Side-chain swaps in a minibinder against a Nudix hydrolase domain-containing protein

The target is a Nudix hydrolase domain-containing protein from unclassified candidate division Zixibacteria.

Target sequence, possibly a single domain: MRQNLFRYCPLCSAELVEKRVEHKQRLVCPVCGYVYYNNPVPGCAVILEKEGRILLCQRKYPPFPEGWTLPSGFLEADETPQECARREVKEETNLEIKLSEVFGVYAAGDDPRTKVTLIVFLGKILGGQAEPGDDAKALAFFSPAEIPQNIAFAAHRQVIREFYRMKGISVTI

Starting binder sequence: MSLVERFGRGGPALRRALARIEEKGFRVSPRGLRRLIRSVAKLKSEEKRERVYEGLEKNLEHFDPTELQLAIYFAAQAVAQQ

Predicted complex (target, then binder):
């Protein structure tokens, strides 16, 4: 797991130093005061079902290019989780959606970039034509029997298995 | 189309960082780059904008490709809170 991502301050480029902040050693910029907390990154994902199939996106970029995921991404500083979920679906798939409820919250530790706290929503497609965005190689709706074996992240596999288990369907992935 | 051609309008430090990313053969999410650039553009001072990209350039020498994507995310978050 990554512990010291930055050597230089991301705000002002000065070299970071170790300093105790609230009883923990953290990297701190001695010039501008930036503190690198290295918290798990919040992410959002959406389960979108249409006619018994769920929408997955195929990744273009590391980590795990070619792997499939739920439409998902990292939460930005200026948005709520709901805004994030809608934005990510729009950016990755070109679809307009309505969110209904939180399906679950998952700890994801197998992303080599960082630890992630993943907030998963149920949603409904309202409109638009599915079209892969800049970061997606492909989109597809999969029946439970055809869910790809190469789901990129363990949390997404767990979500998919749980979603179908609640429907009485076993998915081996 | 190169990253510099797509995203390099934000100044010389950004252009240098993007060129270096390409030299290292790193693949980077265009969405992440756009978010960082939008956040940085909101800083009033050209000097501050350049220093963010200088920080990216300096840290880049020590990254693997997955660290780059994370660094872009954290930099955008840090800038957004200014």
């Amino acid at each position: 797991m990554r512990q010291n991502l930055f050597r230089y301050c991301p705000l002002c480029s000065a070299e970071l130093v170790e300093k105790r902040v609230e009883h923990k050693q953290r990297l701190v910029c001695p010039v501008c005061g930036y503190v690198y907390y290295n918290n798990p990154v919040p992410g959002c994902a959406v389960i979108l079902e249409k006619e018994g199939r769920i929408l997955l996106c195929q990744r273009k970029y590391p980590p795990f290019p070619e792997g499939w995921t739920l439409p998902s991404g990292f939460l930005e500083a200026d948005e709520t989780p709901q805004e994030c979920a809608r934005r990510e679906v729009k950016e990755e798939t070109n679809l307009e959606i309505k969110l209904s409820e939180v399906f679950g919250v998952y700890a994801a530790g197998d992303d080599p970039r960082t630890k992630v706290t993943l907030i998963v929503f149920l949603g409904k497609i309202l409109g638009g034509q599915a079209e892969p965005g800049d970061d997606a190689k492909a989109l597809a709706f999969f029946s439970p029997a055809e869910i790809p074996q190469n789901i990129a992240f363990a949390a997404h596999r767990q979500v998919i298995r749980e979603f179908y288990r609640m429907k009485g369907i076993s998915v081996t992935i | 189309m190169s990253l510099v051609e797509r995203f390099g309008r934000g100044g010389p430090a950004l252009r240098r960082a993007l060129a270096r990313i390409e030299e290292k053969g790193f693949r980077v999410s265009p969405r992440g780059l756009r978010r960082l650039i939008r956040s940085v553009a909101k800083l009033k001072s050209e000097e501050k904008r350049e220093r963010v990209y200088e920080g990216l350039e300096k840290n880049l020498e020590h990254f693997d490709p997955t660290e780059l994507q994370l660094a872009i995310y954290f930099a955008a978050q840090a800038v957004a809170q200014q």

All structures and binding outcomes described here are computed, and none comes from a measurement.

What happens when the starting binder, the initial baseline, receives Arg35His and Ala71Trp? The pair ranks worse. In helix 3, Arg35 forms salt bridges with target Glu76 and Glu91, whereas the shorter, mostly neutral histidine only rests against Glu76. In helix 5, Trp71 keeps alanine's contacts with target Leu5 and Phe6 and adds Pro10. Lost charge pairing is a plausible cost, but this trial cannot separate it from the effect of added bulk.

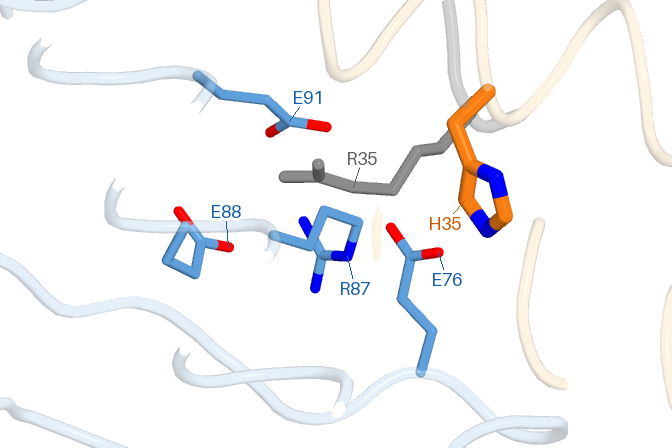
Arg35His near target Glu76, Arg87, Glu88 and Glu91, with the old side chain gray, the new one orange and target residues blue. Dashes in these pictures mark polar contacts in a single prediction; the text follows the consensus of the predictions, so the two can differ.

How does the binder fare with Pro30Val and Gln77Lys? It comes out behind in the prediction. Pro30, in helix 3, lies against target Tyr61 and Asp134, but valine finds no lasting partner. Gln77, in helix 5, contacts target Glu76 and hydrogen bonds to the backbone of target Ala77, while lysine merely grazes Ala77. The hydrogen bond from binder Ser29 to target Asp135 also goes, as does the salt bridge from binder Arg31 to target Glu92, suggesting a disturbance around position 30.

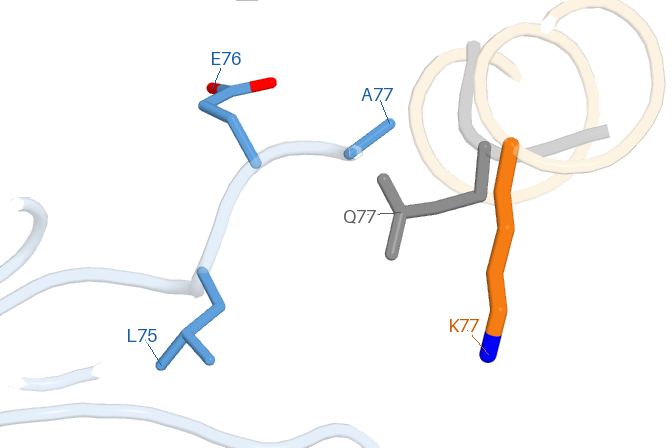
Gln77Lys beside target Leu75, Glu76 and Ala77.

What do Arg6Ala in helix 1 and Gly55Trp in helix 4 do together? They are predicted to be severely damaging. Arg6 gives up only a faint touch on target Asp134. Gly55 brushes target Cys9 and Ser13, and tryptophan spreads across these and Phe6, Tyr8 and Pro10, adding hydrogen bonds. However, binder Val52 loses target Leu11, and binder Asn59 and Ala71 lose target Phe6. The large ring may wedge its neighbours away, though its share of the damage is not isolated.

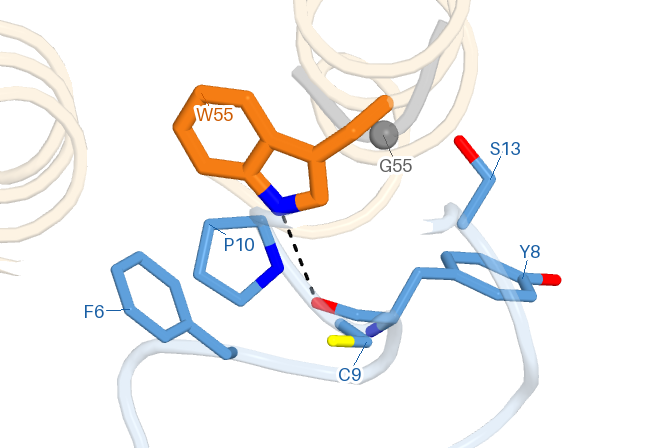
Gly55Trp among target Phe6, Tyr8, Cys9, Pro10 and Ser13.

Where do Arg27Tyr and Ala75Trp leave the design? It ranks worse than the baseline. At loop position 27, tyrosine stays against target Tyr61 but lacks arginine's hydrogen bond to the target Lys60 backbone. In helix 5, Trp75 presses on target Phe6 and Pro10, which alanine hardly reaches, and bonds to the Pro10 backbone. Meanwhile binder Pro30, Asn59 and Ala71 lose target Tyr61, Phe6 and Leu5, respectively. New contacts again seem to come at the expense of existing ones.

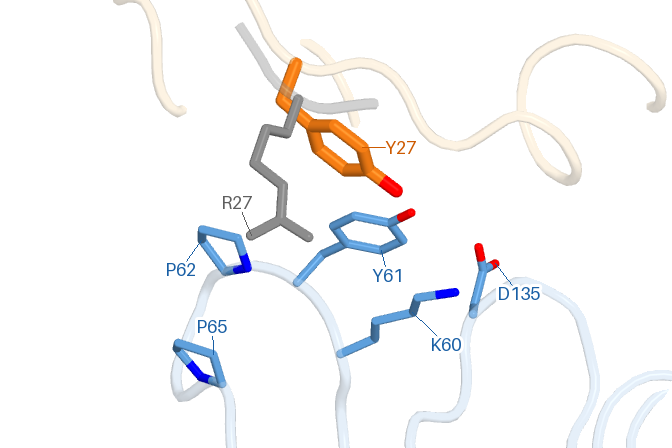
Arg27Tyr with target Lys60, Tyr61, Pro62, Pro65 and Asp135.

What is the effect of Gln81Arg, late in helix 5? The swap is predicted to be tolerated, ranking about level, and a tie leaves the baseline in place. Neither side chain holds a steady contact with the target, so the added charge presumably has little to act on.

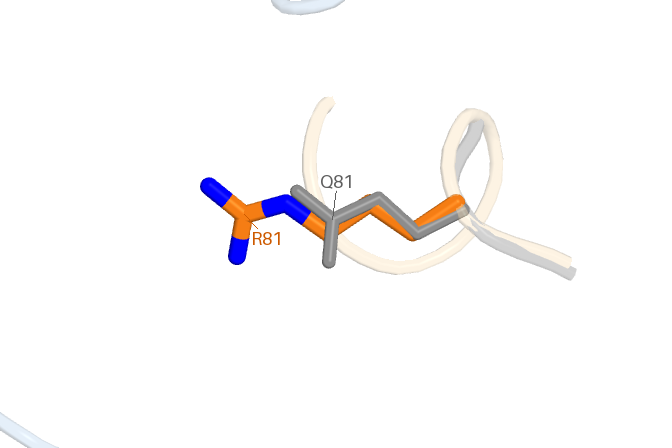
Gln81Arg, with no target residue near enough to be drawn.

What does Pro30Trp do alone? This variant is predicted to bind more weakly. Like valine, tryptophan fails to replace proline's contacts with target Tyr61 and Asp134, and neighbouring binder Arg31 no longer nestles against target Asp135. Here the loss traces to a single swap. Proline's compact ring and restricted backbone probably help seat the start of helix 3.

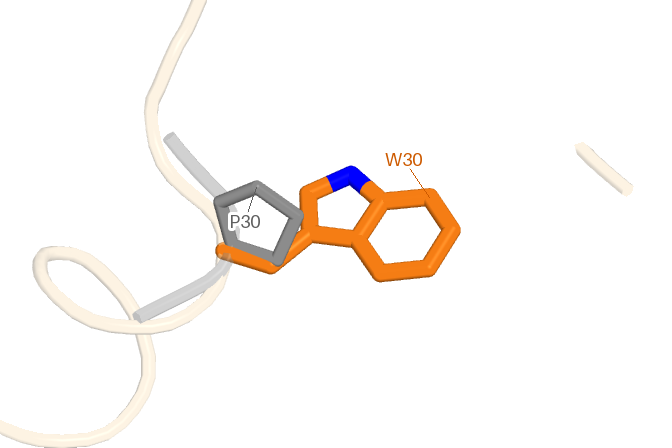
Pro30Trp, with the old binder laid onto the new pose and no target residue near enough to be drawn.

How do Gln77Arg and Ala80Ser, both in helix 5, compare with the baseline? They rank about the same. Arg77 only skims target Leu75 and Ala77, giving up glutamine's backbone hydrogen bond, and position 80 grazes target Ala77 either way. That bond appears dispensable, which makes Pro30Val the likelier cause of the earlier setback involving Gln77Lys.

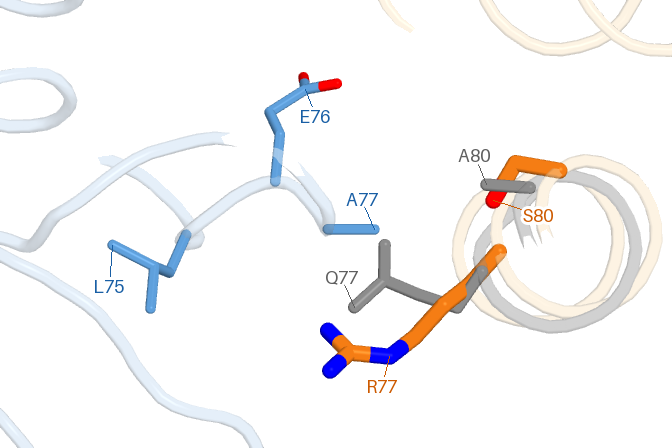
Gln77Arg and Ala80Ser near target Leu75, Glu76 and Ala77.

What follows from Arg51Gln in helix 4? The prediction is essentially unchanged. Both residues lean on target Cys12, so this contact seems not to need a positive charge.

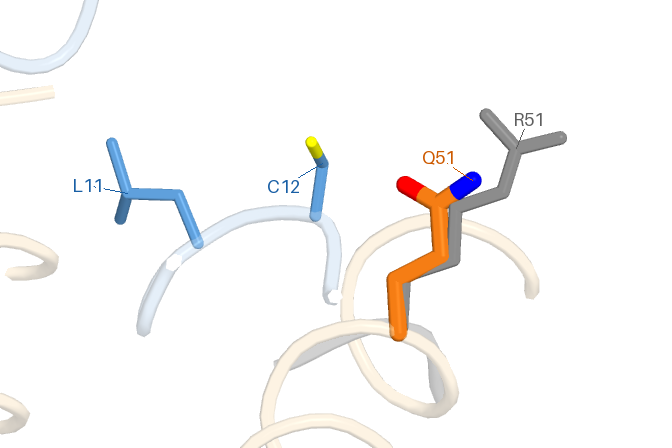
Arg51Gln next to target Leu11 and Cys12.

How does the design respond to Asn59Val and Ala71Leu? It ranks far worse. In the baseline, Asn59 of helix 4 sits against target Phe6 and Tyr8 and hydrogen bonds to the backbone of target Arg7 and Tyr8, while Ala71 meets target Leu5 and Phe6. The variant cannot be placed reliably on the target, so its contacts are unknown. Valine's side chain cannot make those hydrogen bonds, and leucine may crowd a space suited to alanine. Either could be responsible.

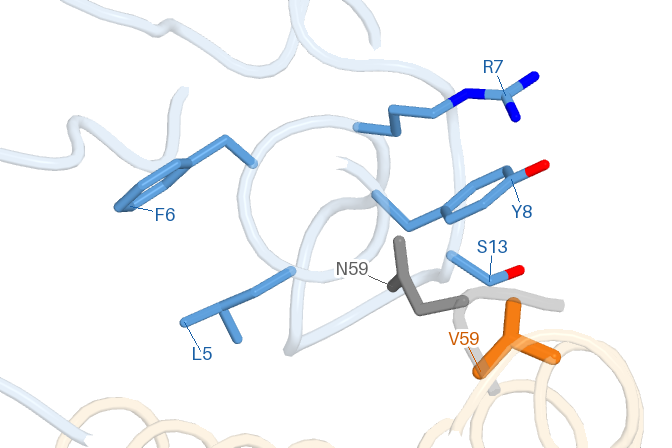
Asn59Val with target Leu5, Phe6, Arg7, Tyr8 and Ser13.

What comes of Pro65Glu, at the start of helix 5? It comes out ahead in the prediction and becomes the baseline. The proline has no stable target contact, whereas glutamate lies against target Pro62. Nearby, binder Asp64 and Glu67 gain salt bridges to target Arg113, so part of the benefit may come from repositioned neighbours. Binder Arg27 loses its hydrogen bond to the target Lys60 backbone, which suggests that bond is not essential.

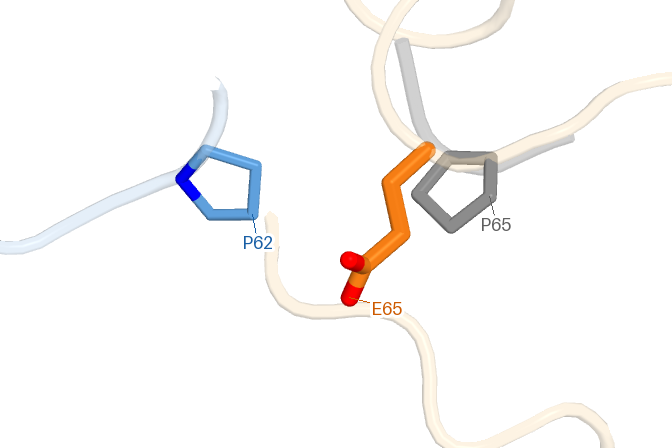
Pro65Glu beside target Pro62.

With Glu65 in place, what do Phe74Met and Gln77Ile bring? The trial ends about level. In helix 5, binder Phe74 touches target Leu5, Phe6 and Val41, while methionine touches target Phe6 and Tyr36. Ile77 stays against target Glu76 and Ala77 without the backbone hydrogen bond. The salt bridges to target Arg113 vanish as binder Thr66 settles against target Pro112 and Arg113, so gains and losses may cancel. Neither swap is kept.

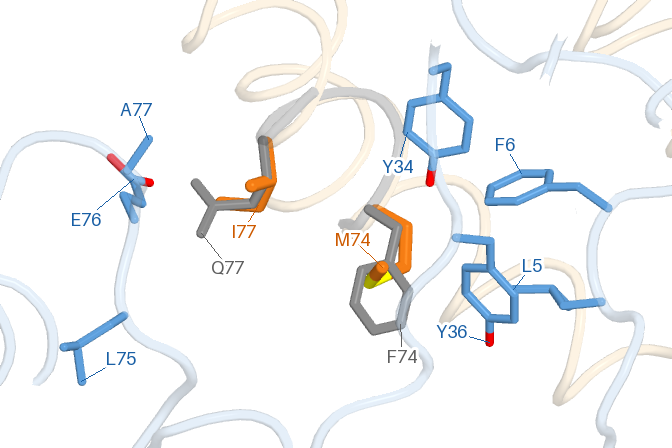
Phe74Met and Gln77Ile with target residues including Leu5, Phe6, Tyr36, Glu76 and Ala77.

What about His62Glu with Phe74Gln? The pair is predicted to be advantageous, and both swaps join the baseline. In helix 4, histidine's hydrogen bond to target Arg7 becomes a salt bridge from glutamate. Gln74 retains target Leu5 and Phe6 and trades Val41 for Tyr36. Binder Phe63 and Tyr73 gain packing with target Phe6 and Leu75, respectively, and binder Gln77 gains a hydrogen bond to target Glu76, although the bridges to target Arg113 go. The new charge pair is a reasonable explanation, but neither swap is tested alone.

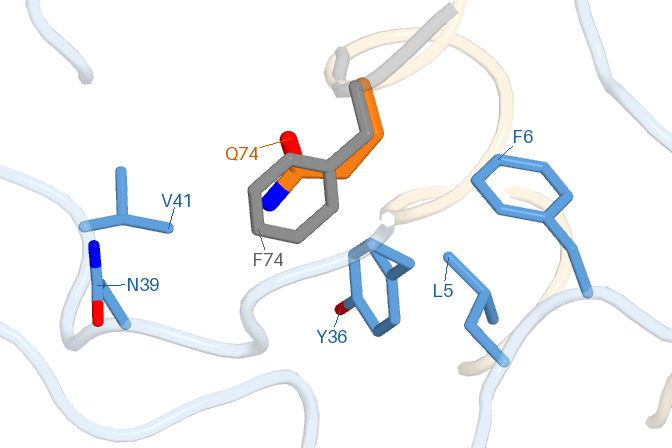
Phe74Gln among target Leu5, Phe6, Tyr36, Asn39 and Val41.

How do Arg31Asp and Gln74Val affect this baseline? They are predicted to be tolerated, with no clear change in rank, and are not kept. Arg31, in helix 3, forms salt bridges with target Glu88, Glu91, Glu92 and Asp135 while lying near the positive target Arg87. Aspartate loses those bridges and puts negative charge near target Glu91, Asp134 and Asp135, though its backbone bonds to Asp135. Val74 keeps target Phe6 and Tyr36 but loses Leu5. These contacts would suggest a penalty and do not explain the tie.

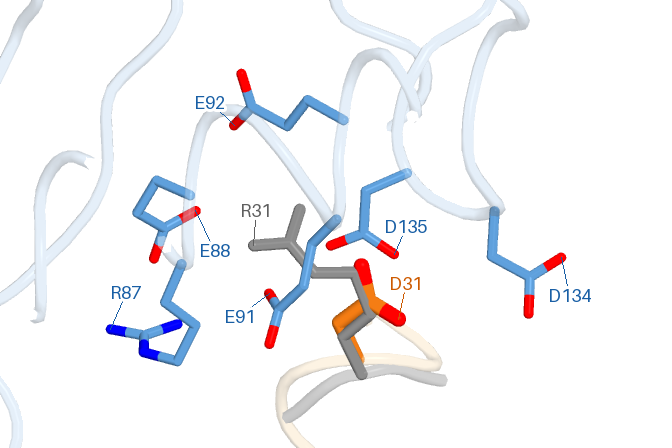
Arg31Asp near target Arg87, Glu88, Glu91, Glu92, Asp134 and Asp135.

Where does Gly55Ala rank? It comes out roughly even with the baseline. Glycine only brushes target Cys9 and Ser13, while the added methyl group rests on target Pro10 and Ser13. Set beside the tryptophan trial, this suggests room for a small side chain but perhaps not a large one.

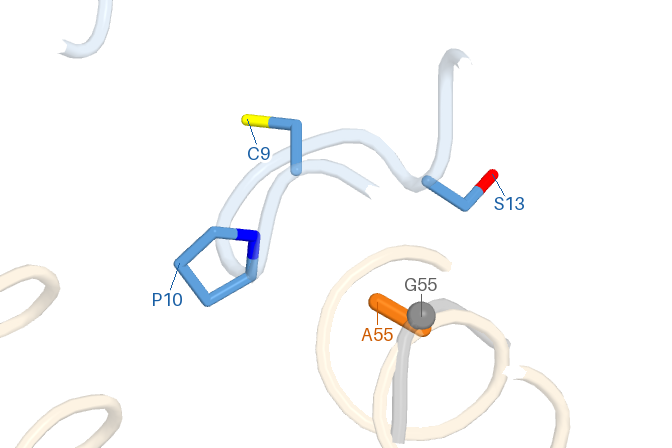
Gly55Ala beside target Cys9, Pro10 and Ser13.

What results from Val52Pro and Gln77Met? The design falls far behind in the prediction. Baseline Val52 contacts target Leu11, and Gln77 hydrogen bonds to target Glu76 and the Ala77 backbone, but the variant yields no trustworthy arrangement to compare. Proline lacks the backbone amide hydrogen that a helix uses and could distort helix 4. Since other trials tolerate arginine or isoleucine at 77, proline is the stronger suspect, though unproven.

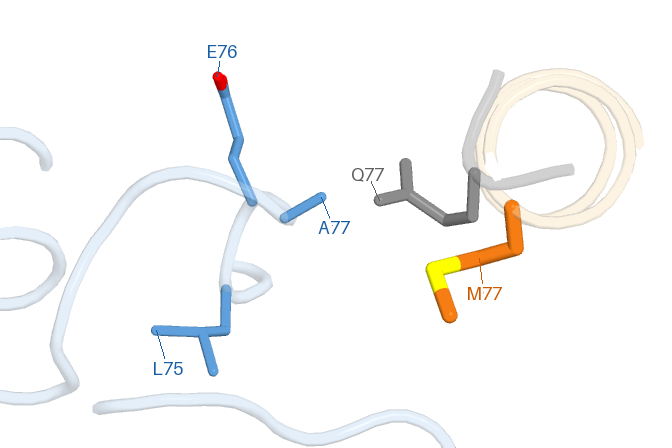
Gln77Met with target Leu75, Glu76 and Ala77.

How does Lys58Arg in helix 4 fare? It ranks neither better nor worse. Both long, positive side chains lie along target Tyr8 and hydrogen bond to the target Ser13 backbone, so they appear interchangeable. Lysine stays.

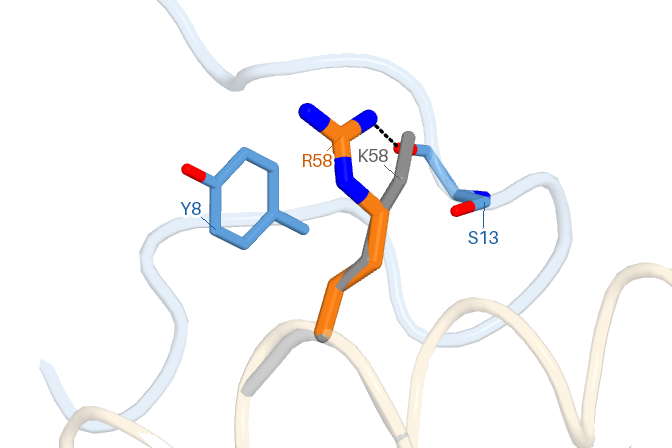
Lys58Arg next to target Tyr8 and Ser13.

What does Ala78Ser do in helix 5? The ranking holds about steady, and the baseline stands. Serine, nearly as small as alanine, preserves the contacts with target Leu11 and Tyr34. Binder Gln77 trades its hydrogen bond to target Glu76 for one to the target Leu75 backbone, and binder Gln74 loses target Leu5, apparently with little net effect.

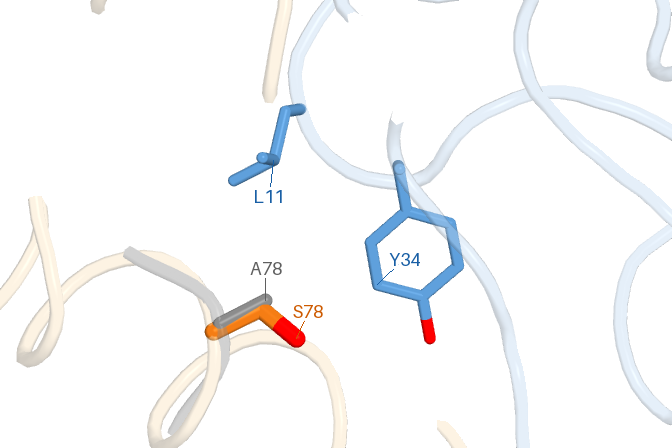
Ala78Ser beside target Leu11 and Tyr34.

The best design overall carries Pro65Glu, His62Glu and Phe74Gln. It ranks far better than the start, and its interface is predicted with confidence.

Final binder sequence: MSLVERFGRGGPALRRALARIEEKGFRVSPRGLRRLIRSVAKLKSEEKRERVYEGLEKNLEEFDETELQLAIYQAAQAVAQQ

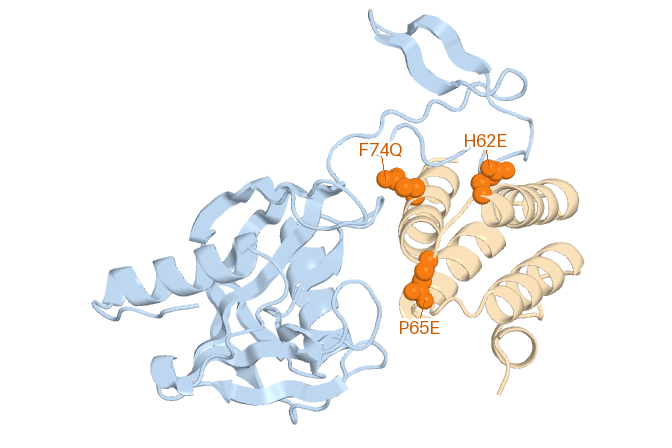
The whole final complex, with the target pale blue, the binder pale orange and the side chains that differ from the start as orange spheres.

The predictions favor a binder whose helices 4 and 5 cover the target's Leu5, Phe6, Tyr8 and Leu11, using Val52, Phe63, Leu70 and Ala71 for nonpolar contact and Asn59 for hydrogen bonds to the target backbone. Binder Tyr73 extends this surface to target Val41, Phe74 and Leu75. Glutamate is favored at binder position 65, as is the combination of Glu62, facing target Arg7, with Gln74. Position 74 need not be aromatic, and binder positions 51, 58, 77, 78 and 81 accept at least some substitution.

In helix 3, the predictions favor Pro30 against target Tyr61. Binder Arg31, Arg34 and Arg35 pair with the target's acidic residues, although Arg31 is replaceable in the one combination tried. The predictions argue against replacing Pro30 and, less certainly because the swaps come in pairs, against bulky residues at binder positions 55, 71 and 75, proline at 52, and the loss of Asn59 or Arg35.